# Shaping a nanobody against a bacterial YCII-related domain-containing protein

The starting design was a nanobody seated against a bacterial YCII-related domain-containing protein, mainly through its CDR2 and CDR3 loops. All structures and binding outcomes here were computed, and none was measured.

Target sequence: MERLIKHLRYSLILMGLLFSMVAKADVWGSPKVKTYYSENKEFKLDFDPNEGASNNRQVAMDSNPNYDKSLAEKLGGDDYGMKSYFLVILKTGTNATTDQELIRESFRGHLDNINKLVSEEKMVVAGPLGSNDKNYRGIFILNNIASIEEAKEVLQTDPAINNGLLDYEIFTWYGSAALPEYLPAADKIWKLKP

Starting nanobody: QVQLQESGGGLVQAGGSLRLSCAASGSISSLYDTGWYRQAPGKEREFVATIDFLGRLDYADSVKGRFTISRDNAKNTVYLQMNSLKPEDTAVYYCAVGLAWGDPKRGNFPYWGQGTQVTVSS

Computed backbone of the complex, before any changes:
Amino acid sequence: MERLIKHLRYSLILMGLLFSMVAKADVWGSPKVKTYYSENKEFKLDFDPNEGASNNRQVAMDSNPNYDKSLAEKLGGDDYGMKSYFLVILKTGTNATTDQELIRESFRGHLDNINKLVSEEKMVVAGPLGSNDKNYRGIFILNNIASIEEAKEVLQTDPAINNGLLDYEIFTWYGSAALPEYLPAADKIWKLKP
Amino acid sequence: QVQLQESGGGLVQAGGSLRLSCAASGSISSLYDTGWYRQAPGKEREFVATIDFLGRLDYADSVKGRFTISRDNAKNTVYLQMNSLKPEDTAVYYCAVGLAWGDPKRGNFPYWGQGTQVTVSS
């Protein structure tokens, strides 16, 4: 129990908030959504002569009464409020150096580069993985990157990746377009820098 | 700006026990991995045991069941309890601290102690 609480706190400092997002994820249980579904199963057809009739019928069946068009467009969400990101799984690289100064400088630069990419809105999540038998070291989620070629160029700005102390596997990842909205709260809840 | 100080080394008879301590000071992130490594004369430094930032433990096969790593976060101290010591455990033992992103089995740690000698006589 005490160990779990400490790990939650440590993860929040590095990642800025996976646990805060989980603790604040009660959006799914909104009473307004429950009220809408509990009334009954009546379906209303609503003809708008300024729009296509078949589109109006499809939208009316499953429309979100909380939909905010301006916010969805600002965040780049599709009709499902979702967006493509790049998921990066970091792993042990091929550079087996024992040069302690190089290692120190590279991993300090790794942390600095994460902060830089977050400030440039090119990265939204970063965090190390616990010990494992696959040599996976951590994850990134990259944002606002147009291609895998651009993603690889961005990753090379990390000195630990550039010099081969870390390597990676990279995937497209479909996630909530609202993912970056946690970042302002993230900056308010840390006491110490890694 | 992390400084590490090992203590608890010494001379011990085969079959005996020692407890090493590593006290950390300076600016420490509580998300650091910590570990013990050893180097015998004429040999490469080798991994002994680690405890990661989530508290997960790992041991080299050669020490599993005999050595126990533990950590007291309130004191910024990591321990290595060494039981059933053998002459081949003779080495300088180093404590190390670093970010979780590096590979602990490669010793990808930015901060190391000066080491403490452990000598196991037969």
């Amino acid at each position: 129990m005490e160990r779990l609480i400490k790990h939650l706190r440590y993860s929040l400092i590095l990642m800025g908030l996976l646990f805060s997002m989980v603790a604040k994820a009660d959006v799914w249980g909104s009473p307004k959504v429950k009220t809408y579904y509990s009334e009954n199963k009546e379906f209303k057809l609503d003809f708008d002569p300024n729009e296509g009739a078949s589109n109006n019928r499809q939208v009316a069946m499953d429309s979100n009464p909380n939909y905010d068009k301006s916010l969805a467009e600002k965040l780049g969400g599709d009709d499902y409020g979702m967006k493509s990101y790049f998921l990066v799984i970091l792993k042990t690289g091929t550079n087996a150096t024992t040069d302690q100064e190089l290692i120190r400088e590279s991993f300090r630069g790794h942390l600095d580069n994460i902060n830089k990419l977050v400030s440039e809105e090119k990265m939204v999540v970063a965090g190390p993985l616990g010990s494992n038998d696959k040599n996976y070291r951590g994850i990134f989620i990259l944002n606002n990157i147009a291609s895998i070629e651009e993603a690889k160029e961005v990753l090379q700005t990390d000195p630990a990746i550039n010099n081969g102390l870390l390597d990676y596997e990279i995937f497209t990842w479909y996630g909530s377009a609202a993912l970056p909205e946690y970042l302002p709260a993230a900056d308010k809840i840390w006491k110490l820098k890694p | 700006q992390v400084q590490l100080q090992e203590s608890g080394g010494g001379l011990v008879q085969a079959g005996g026990s020692l407890r090493l301590s590593c006290a950390a000071s300076g600016s420490i992130s509580s998300l650091y991995d910590t570990g013990w490594y050893r180097q015998a004369p004429g040999k490469e430094r080798e991994f002994v045991a680690t405890i990661d930032f989530l508290g997960r433990l790992d041991y080299a096969d050669s020490v599993k069941g005999r050595f126990t790593i533990s950590r007291d976060n309130a004191k910024n101290t990591v321990y290595l309890q060494m039981n059933s010591l053998k002459p081949e455990d003779t080495a300088v033992y180093y404590c190390a601290v670093g970010l979780a992103w590096g590979d602990p089995k490669r010793g990808n740690f930015p901060y190391w102690g000066q080491g403490t000698q452990v000598t196991v006589s037969s």

Numbering runs sequentially along each chain, without an antibody scheme. In CDR3, Trp101 occupied a largely hydrophobic target pocket that included Leu90, Phe107, His110, Ile114 and Phe140. In CDR2, Phe53 lay along target Pro128 to Gly130, while Asp52 and Arg56 hydrogen-bonded to target Ser131. Each trial mutated the baseline, the best nanobody so far.

## 1. L54F/Y111F

L54F/Y111F came out behind in the prediction. CDR2's Phe54 pressed closer to target Gly130 than leucine had, while CDR3's residue 111, stripped of its hydroxyl, moved from target Arg104 to Arg108. The nanobody shifted, and its Asp52 lost a hydrogen bond to target Ser131.

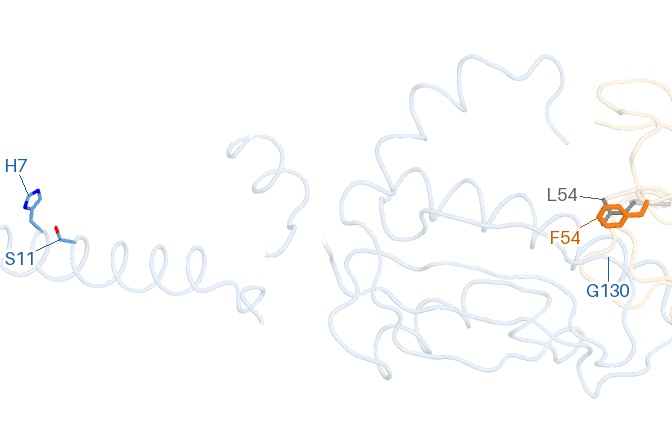
L54F with target His7, Ser11 and Gly130, showing the old side chain in gray, the new in orange and target residues in blue. Only one of the repeated predictions is pictured each time, with dashes for its possible hydrogen bonds; the text goes by what most predictions agree on, which may be fewer bonds.

## 2. S29I/L99W

The prediction placed S29I/L99W behind the baseline. CDR1's residue 29 let go of target Pro194. In CDR3, Trp99 gave up leucine's contact with target Leu111 and only grazed the surface as the binder moved, so the added bulk brought no firm packing.

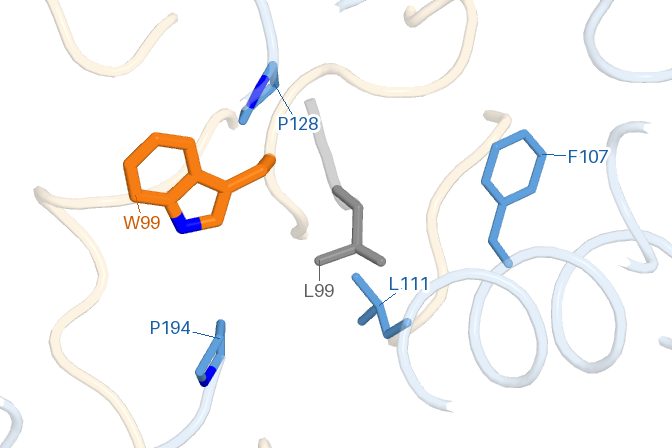
L99W with target Phe107, Leu111, Pro128 and Pro194.

## 3. L54S/A100W

L54S/A100W fell behind in the prediction. Ser54 made no lasting contact. Where alanine had met target Pro128, Trp100 also reached Leu90 and His110, but the binder's Trp101 lost part of its pocket. The adjacent tryptophans may have competed for space.

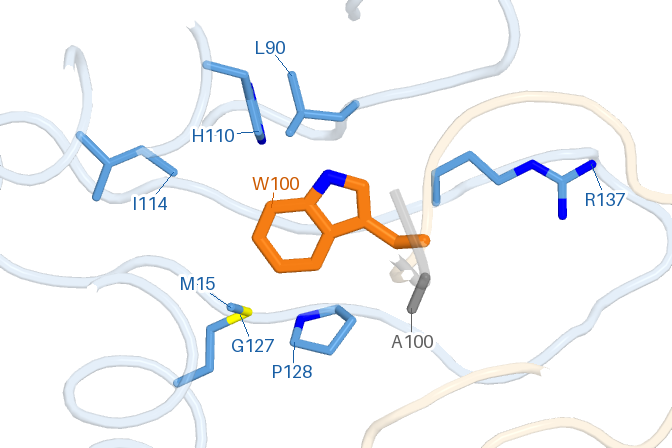
A100W with target Leu90, His110, Ile114 and Pro128.

## 4. F53T/N108W

F53T/N108W came out far behind in the prediction. CDR3's Trp108 settled against target Ile103, Phe107 and Leu165, which asparagine had only brushed. However, Thr53 lost the aromatic ring's packing, and neighboring Asp52 lost its hydrogen bonds to target Ser131. Loosening CDR2 plausibly outweighed any gain.

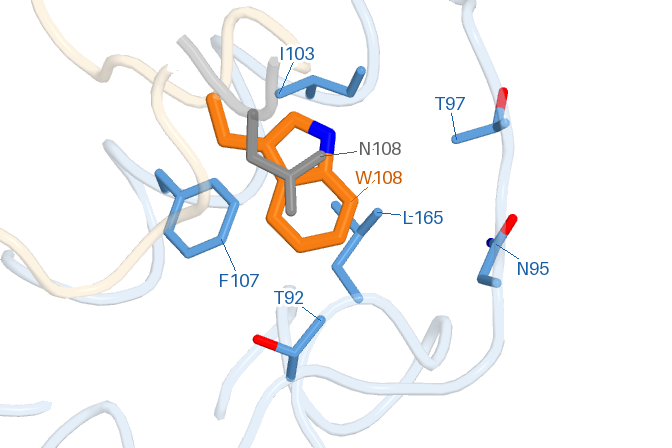
N108W with target Ile103, Phe107 and Leu165.

## 5. S29I/D103Q

With S29I/D103Q, the design ended up behind in the prediction. Ile29 again lost target Pro194. In CDR3, the longer, neutral Gln103 traded aspartate's hydrogen bond to target Thr92 for one to the Leu165 backbone, and the binder shifted. Either mutation could have been responsible.

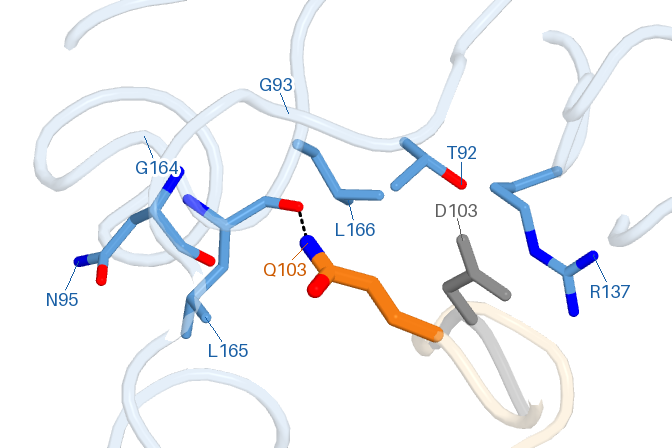
D103Q with target Thr92 and Leu165.

## 6. R56K/L99S

R56K/L99S came out ahead in the prediction and became the baseline. Lys56 preserved arginine's charge and hydrogen bond to the target Ser131 backbone, and added packing there. The smaller Ser99 rested against target Phe107 instead of Leu111, and binder Pro110 gained target Ile103. The fit seemed closer, though neither mutation was tested alone.

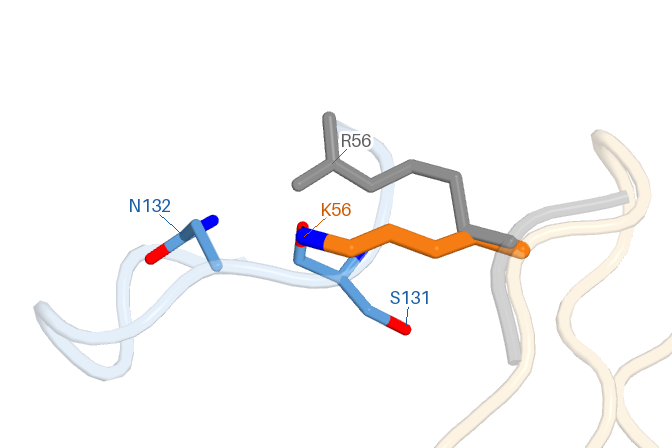
R56K with target Ser131 and Asn132.

## 7. S99L/G102D

S99L/G102D landed far behind in the prediction. The restored Leu99 only skimmed target Phe107. CDR3's Asp102 kept glycine's backbone hydrogen bond to target Arg137 and reached Thr92, but the binder moved and its Trp101 left target Leu90. A carboxylate beside that tryptophan may have unsettled it.

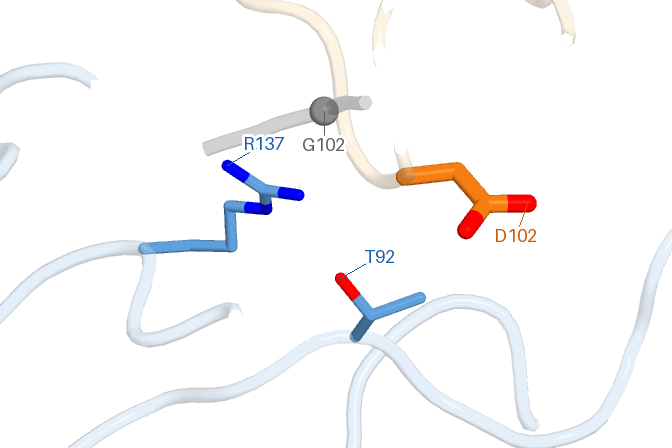
G102D with target Thr92 and Arg137, the old binder overlaid on the new pose.

## 8. F53D/W101S

The prediction put F53D/W101S far behind. Phe53 had covered target Pro128 to Gly130, and Trp101 had filled the pocket. With small polar groups replacing both rings, the nanobody could not be placed reliably, suggesting that it depended on at least one of them.

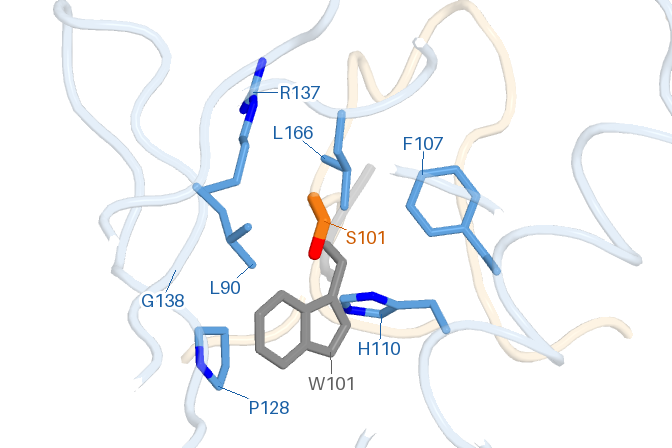
W101S with target Leu90, Phe107, His110 and Pro128.

## 9. S99N/G102P

S99N/G102P finished behind in the prediction. Asn99 lost serine's contact with target Phe107. Pro102 retained the backbone bond to target Arg137, but binder Ala100 lost its own, along with its packing against target Pro128. Proline's rigid ring may have reshaped the loop.

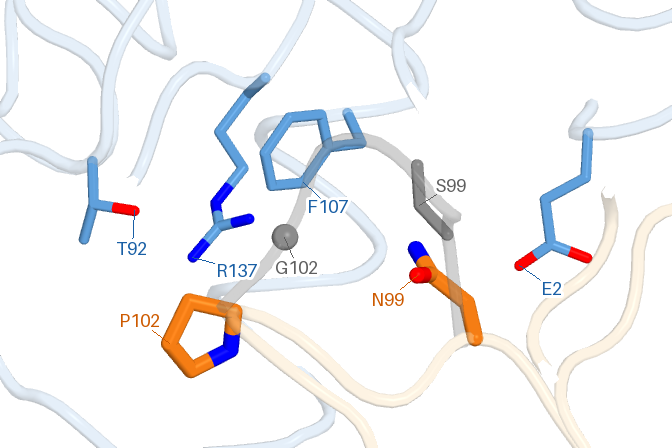
G102P and S99N with target Thr92, Phe107 and Arg137.

## 10. L54W/S99R

L54W/S99R came out far behind in the prediction. Residue 54 moved from target Phe19 to Leu129 and Gly130, while binder Phe53 lost target Pro128 and Leu129. The long, charged Arg99 left target Phe107 for Pro194. Both larger side chains may have disturbed the fit.

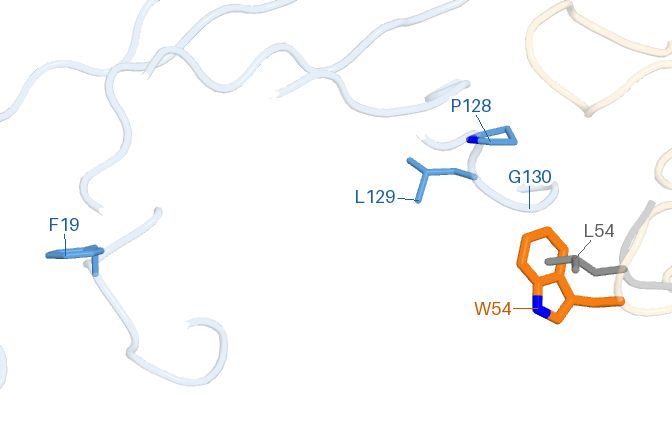
L54W with target Phe19, Pro128, Leu129 and Gly130.

## 11. S29A/L54F

S29A/L54F came out about level in the prediction and was not kept. Residue 29 had no stable contact before or after. Phe54 took over target Pro128 to Gly130 from binder Phe53, so one ring apparently just stood in for another.

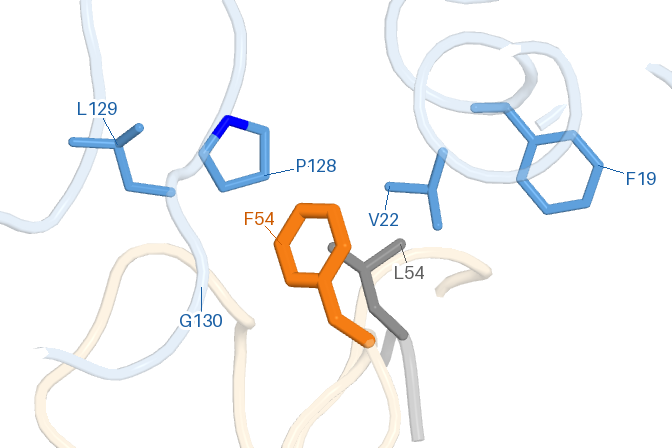
L54F with target Phe19, Pro128, Leu129 and Gly130.

## 12. S99W/G102D

In the prediction, S99W/G102D fell behind. Trp99 kept target Phe107 and added Met15 and Pro128, but Asp102 lost the backbone bond to target Arg137. The binder's Trp101 slipped from target Leu90 and Ile114, a loss that the new packing apparently could not offset.

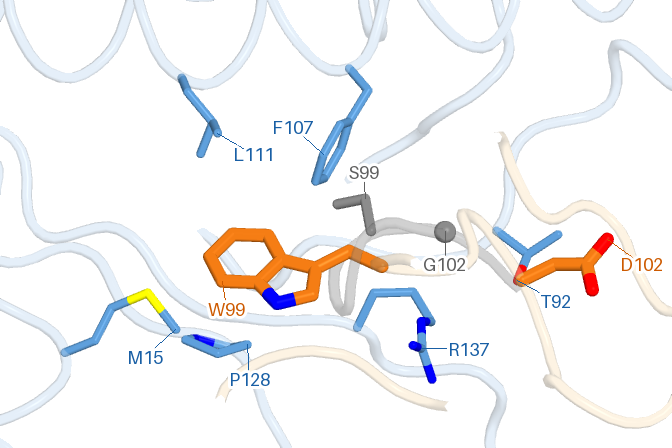
S99W and G102D with target Met15, Thr92, Phe107, Pro128 and Arg137.

## 13. S29D/N108Q

S29D/N108Q moved ahead in the prediction and was carried forward. Where Asn108 had made only glancing contacts, glutamine, one methylene longer, hydrogen-bonded to the backbone of target Asn95 and Thr97 and leaned on Ile103. That reach offers an explanation, although Asp29, without a stable contact, could have contributed through its charge.

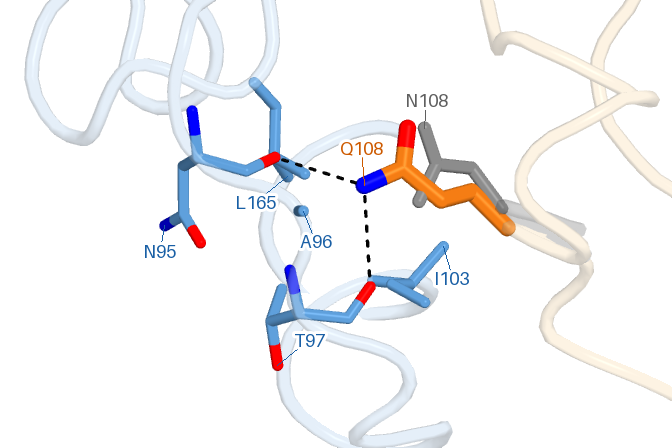
N108Q with target Asn95, Ala96, Thr97 and Ile103.

## 14. Y32H/D52T

Y32H/D52T came out behind in the prediction. CDR1's residue 32 held no lasting contact in either form. Thr52 lost aspartate's hydrogen bonds to target Ser131, and binder Lys56 lost its bond too. A hydroxyl seemed a poor substitute for the carboxylate as an acceptor.

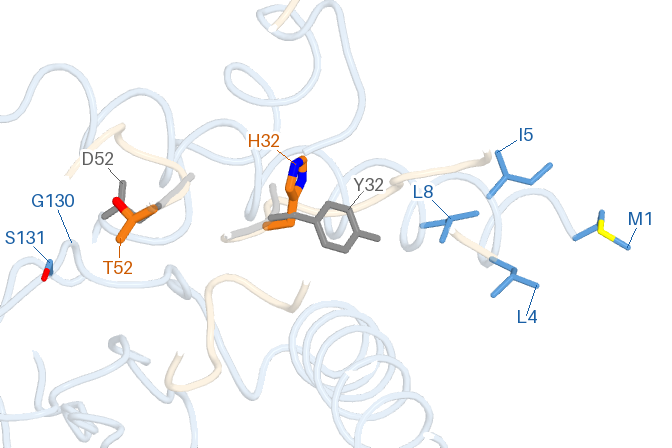
D52T and Y32H with target Leu4, Leu8, Gly130 and Ser131.

## 15. G102L/P110Y

The prediction put G102L/P110Y ahead, making it the baseline. Both CDR3 residues gained packing against target Phe107 while keeping their backbone hydrogen bonds, Leu102 to target Arg137 and Tyr110 to target Arg104. Binder Asp103 lost target Thr92, and binder Trp101 lost target Ala126, but covering the nonpolar phenylalanine plausibly more than compensated.

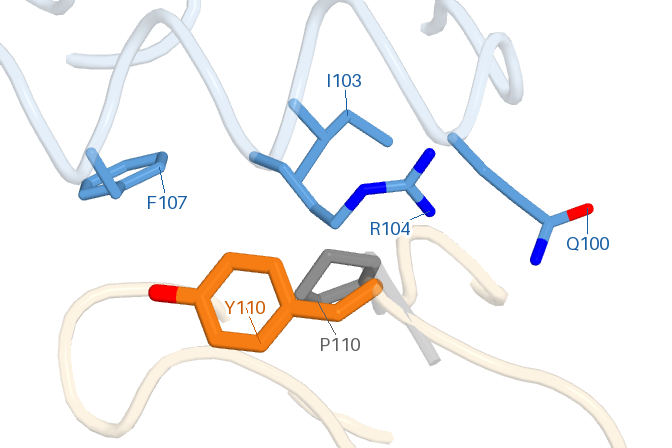
P110Y with target Gln100, Ile103, Arg104 and Phe107.

## 16. D33G/S99G

D33G/S99G dropped behind in the prediction. The glycines removed a faint contact between CDR1's Asp33 and target Arg137, and the packing of binder Ser99 against target Phe107. The nanobody shifted and its Trp101 left target Leu90, perhaps because the loops had become more flexible.

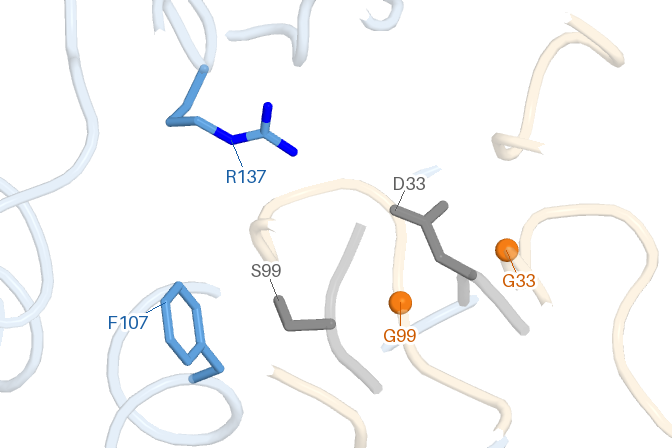
S99G and D33G with target Phe107 and Arg137.

## The resulting design

The best design came from trial 15. It carried S29D/R56K/L99S/G102L/N108Q/P110Y and came out far ahead of the start in the prediction, with a confidently modelled interface.

Final nanobody: QVQLQESGGGLVQAGGSLRLSCAASGSIDSLYDTGWYRQAPGKEREFVATIDFLGKLDYADSVKGRFTISRDNAKNTVYLQMNSLKPEDTAVYYCAVGSAWLDPKRGQFYYWGQGTQVTVSS

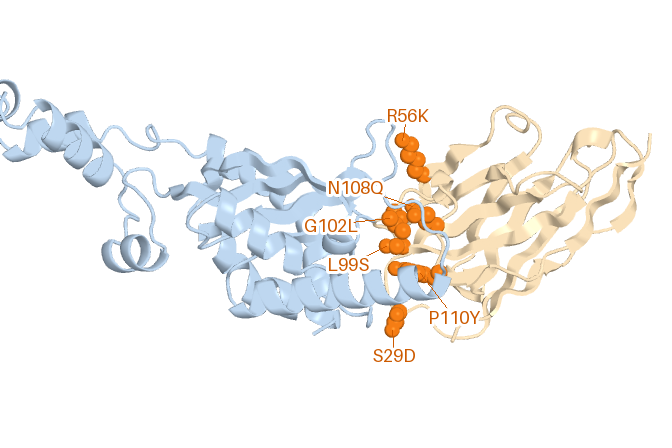
The final complex, with the target in pale blue, the binder in pale orange and side chains that differ from the start as orange spheres.

## What this target wants from a binder

The predictions favored two aromatic anchors on the binder: Trp101 in the hydrophobic pocket, and a CDR2 phenylalanine along target Pro128 to Gly130. They also favored surrounding target Phe107 with a small serine at binder position 99, an aliphatic leucine at 102 and an aromatic tyrosine at 110. At the edges, the preferred polar side chains reached the backbone of target loops: binder Asp52 and Lys56 at target Ser131, and binder Gln108 at target Asn95 and Thr97.

Because mutations came in pairs, lessons about single positions remain inferences. Still, the predictions argued against removing the binder's anchors or Asp52, putting tryptophan at 99 or 100, and placing aspartate or proline at 102. New contacts tended to help only when the nanobody kept its seating.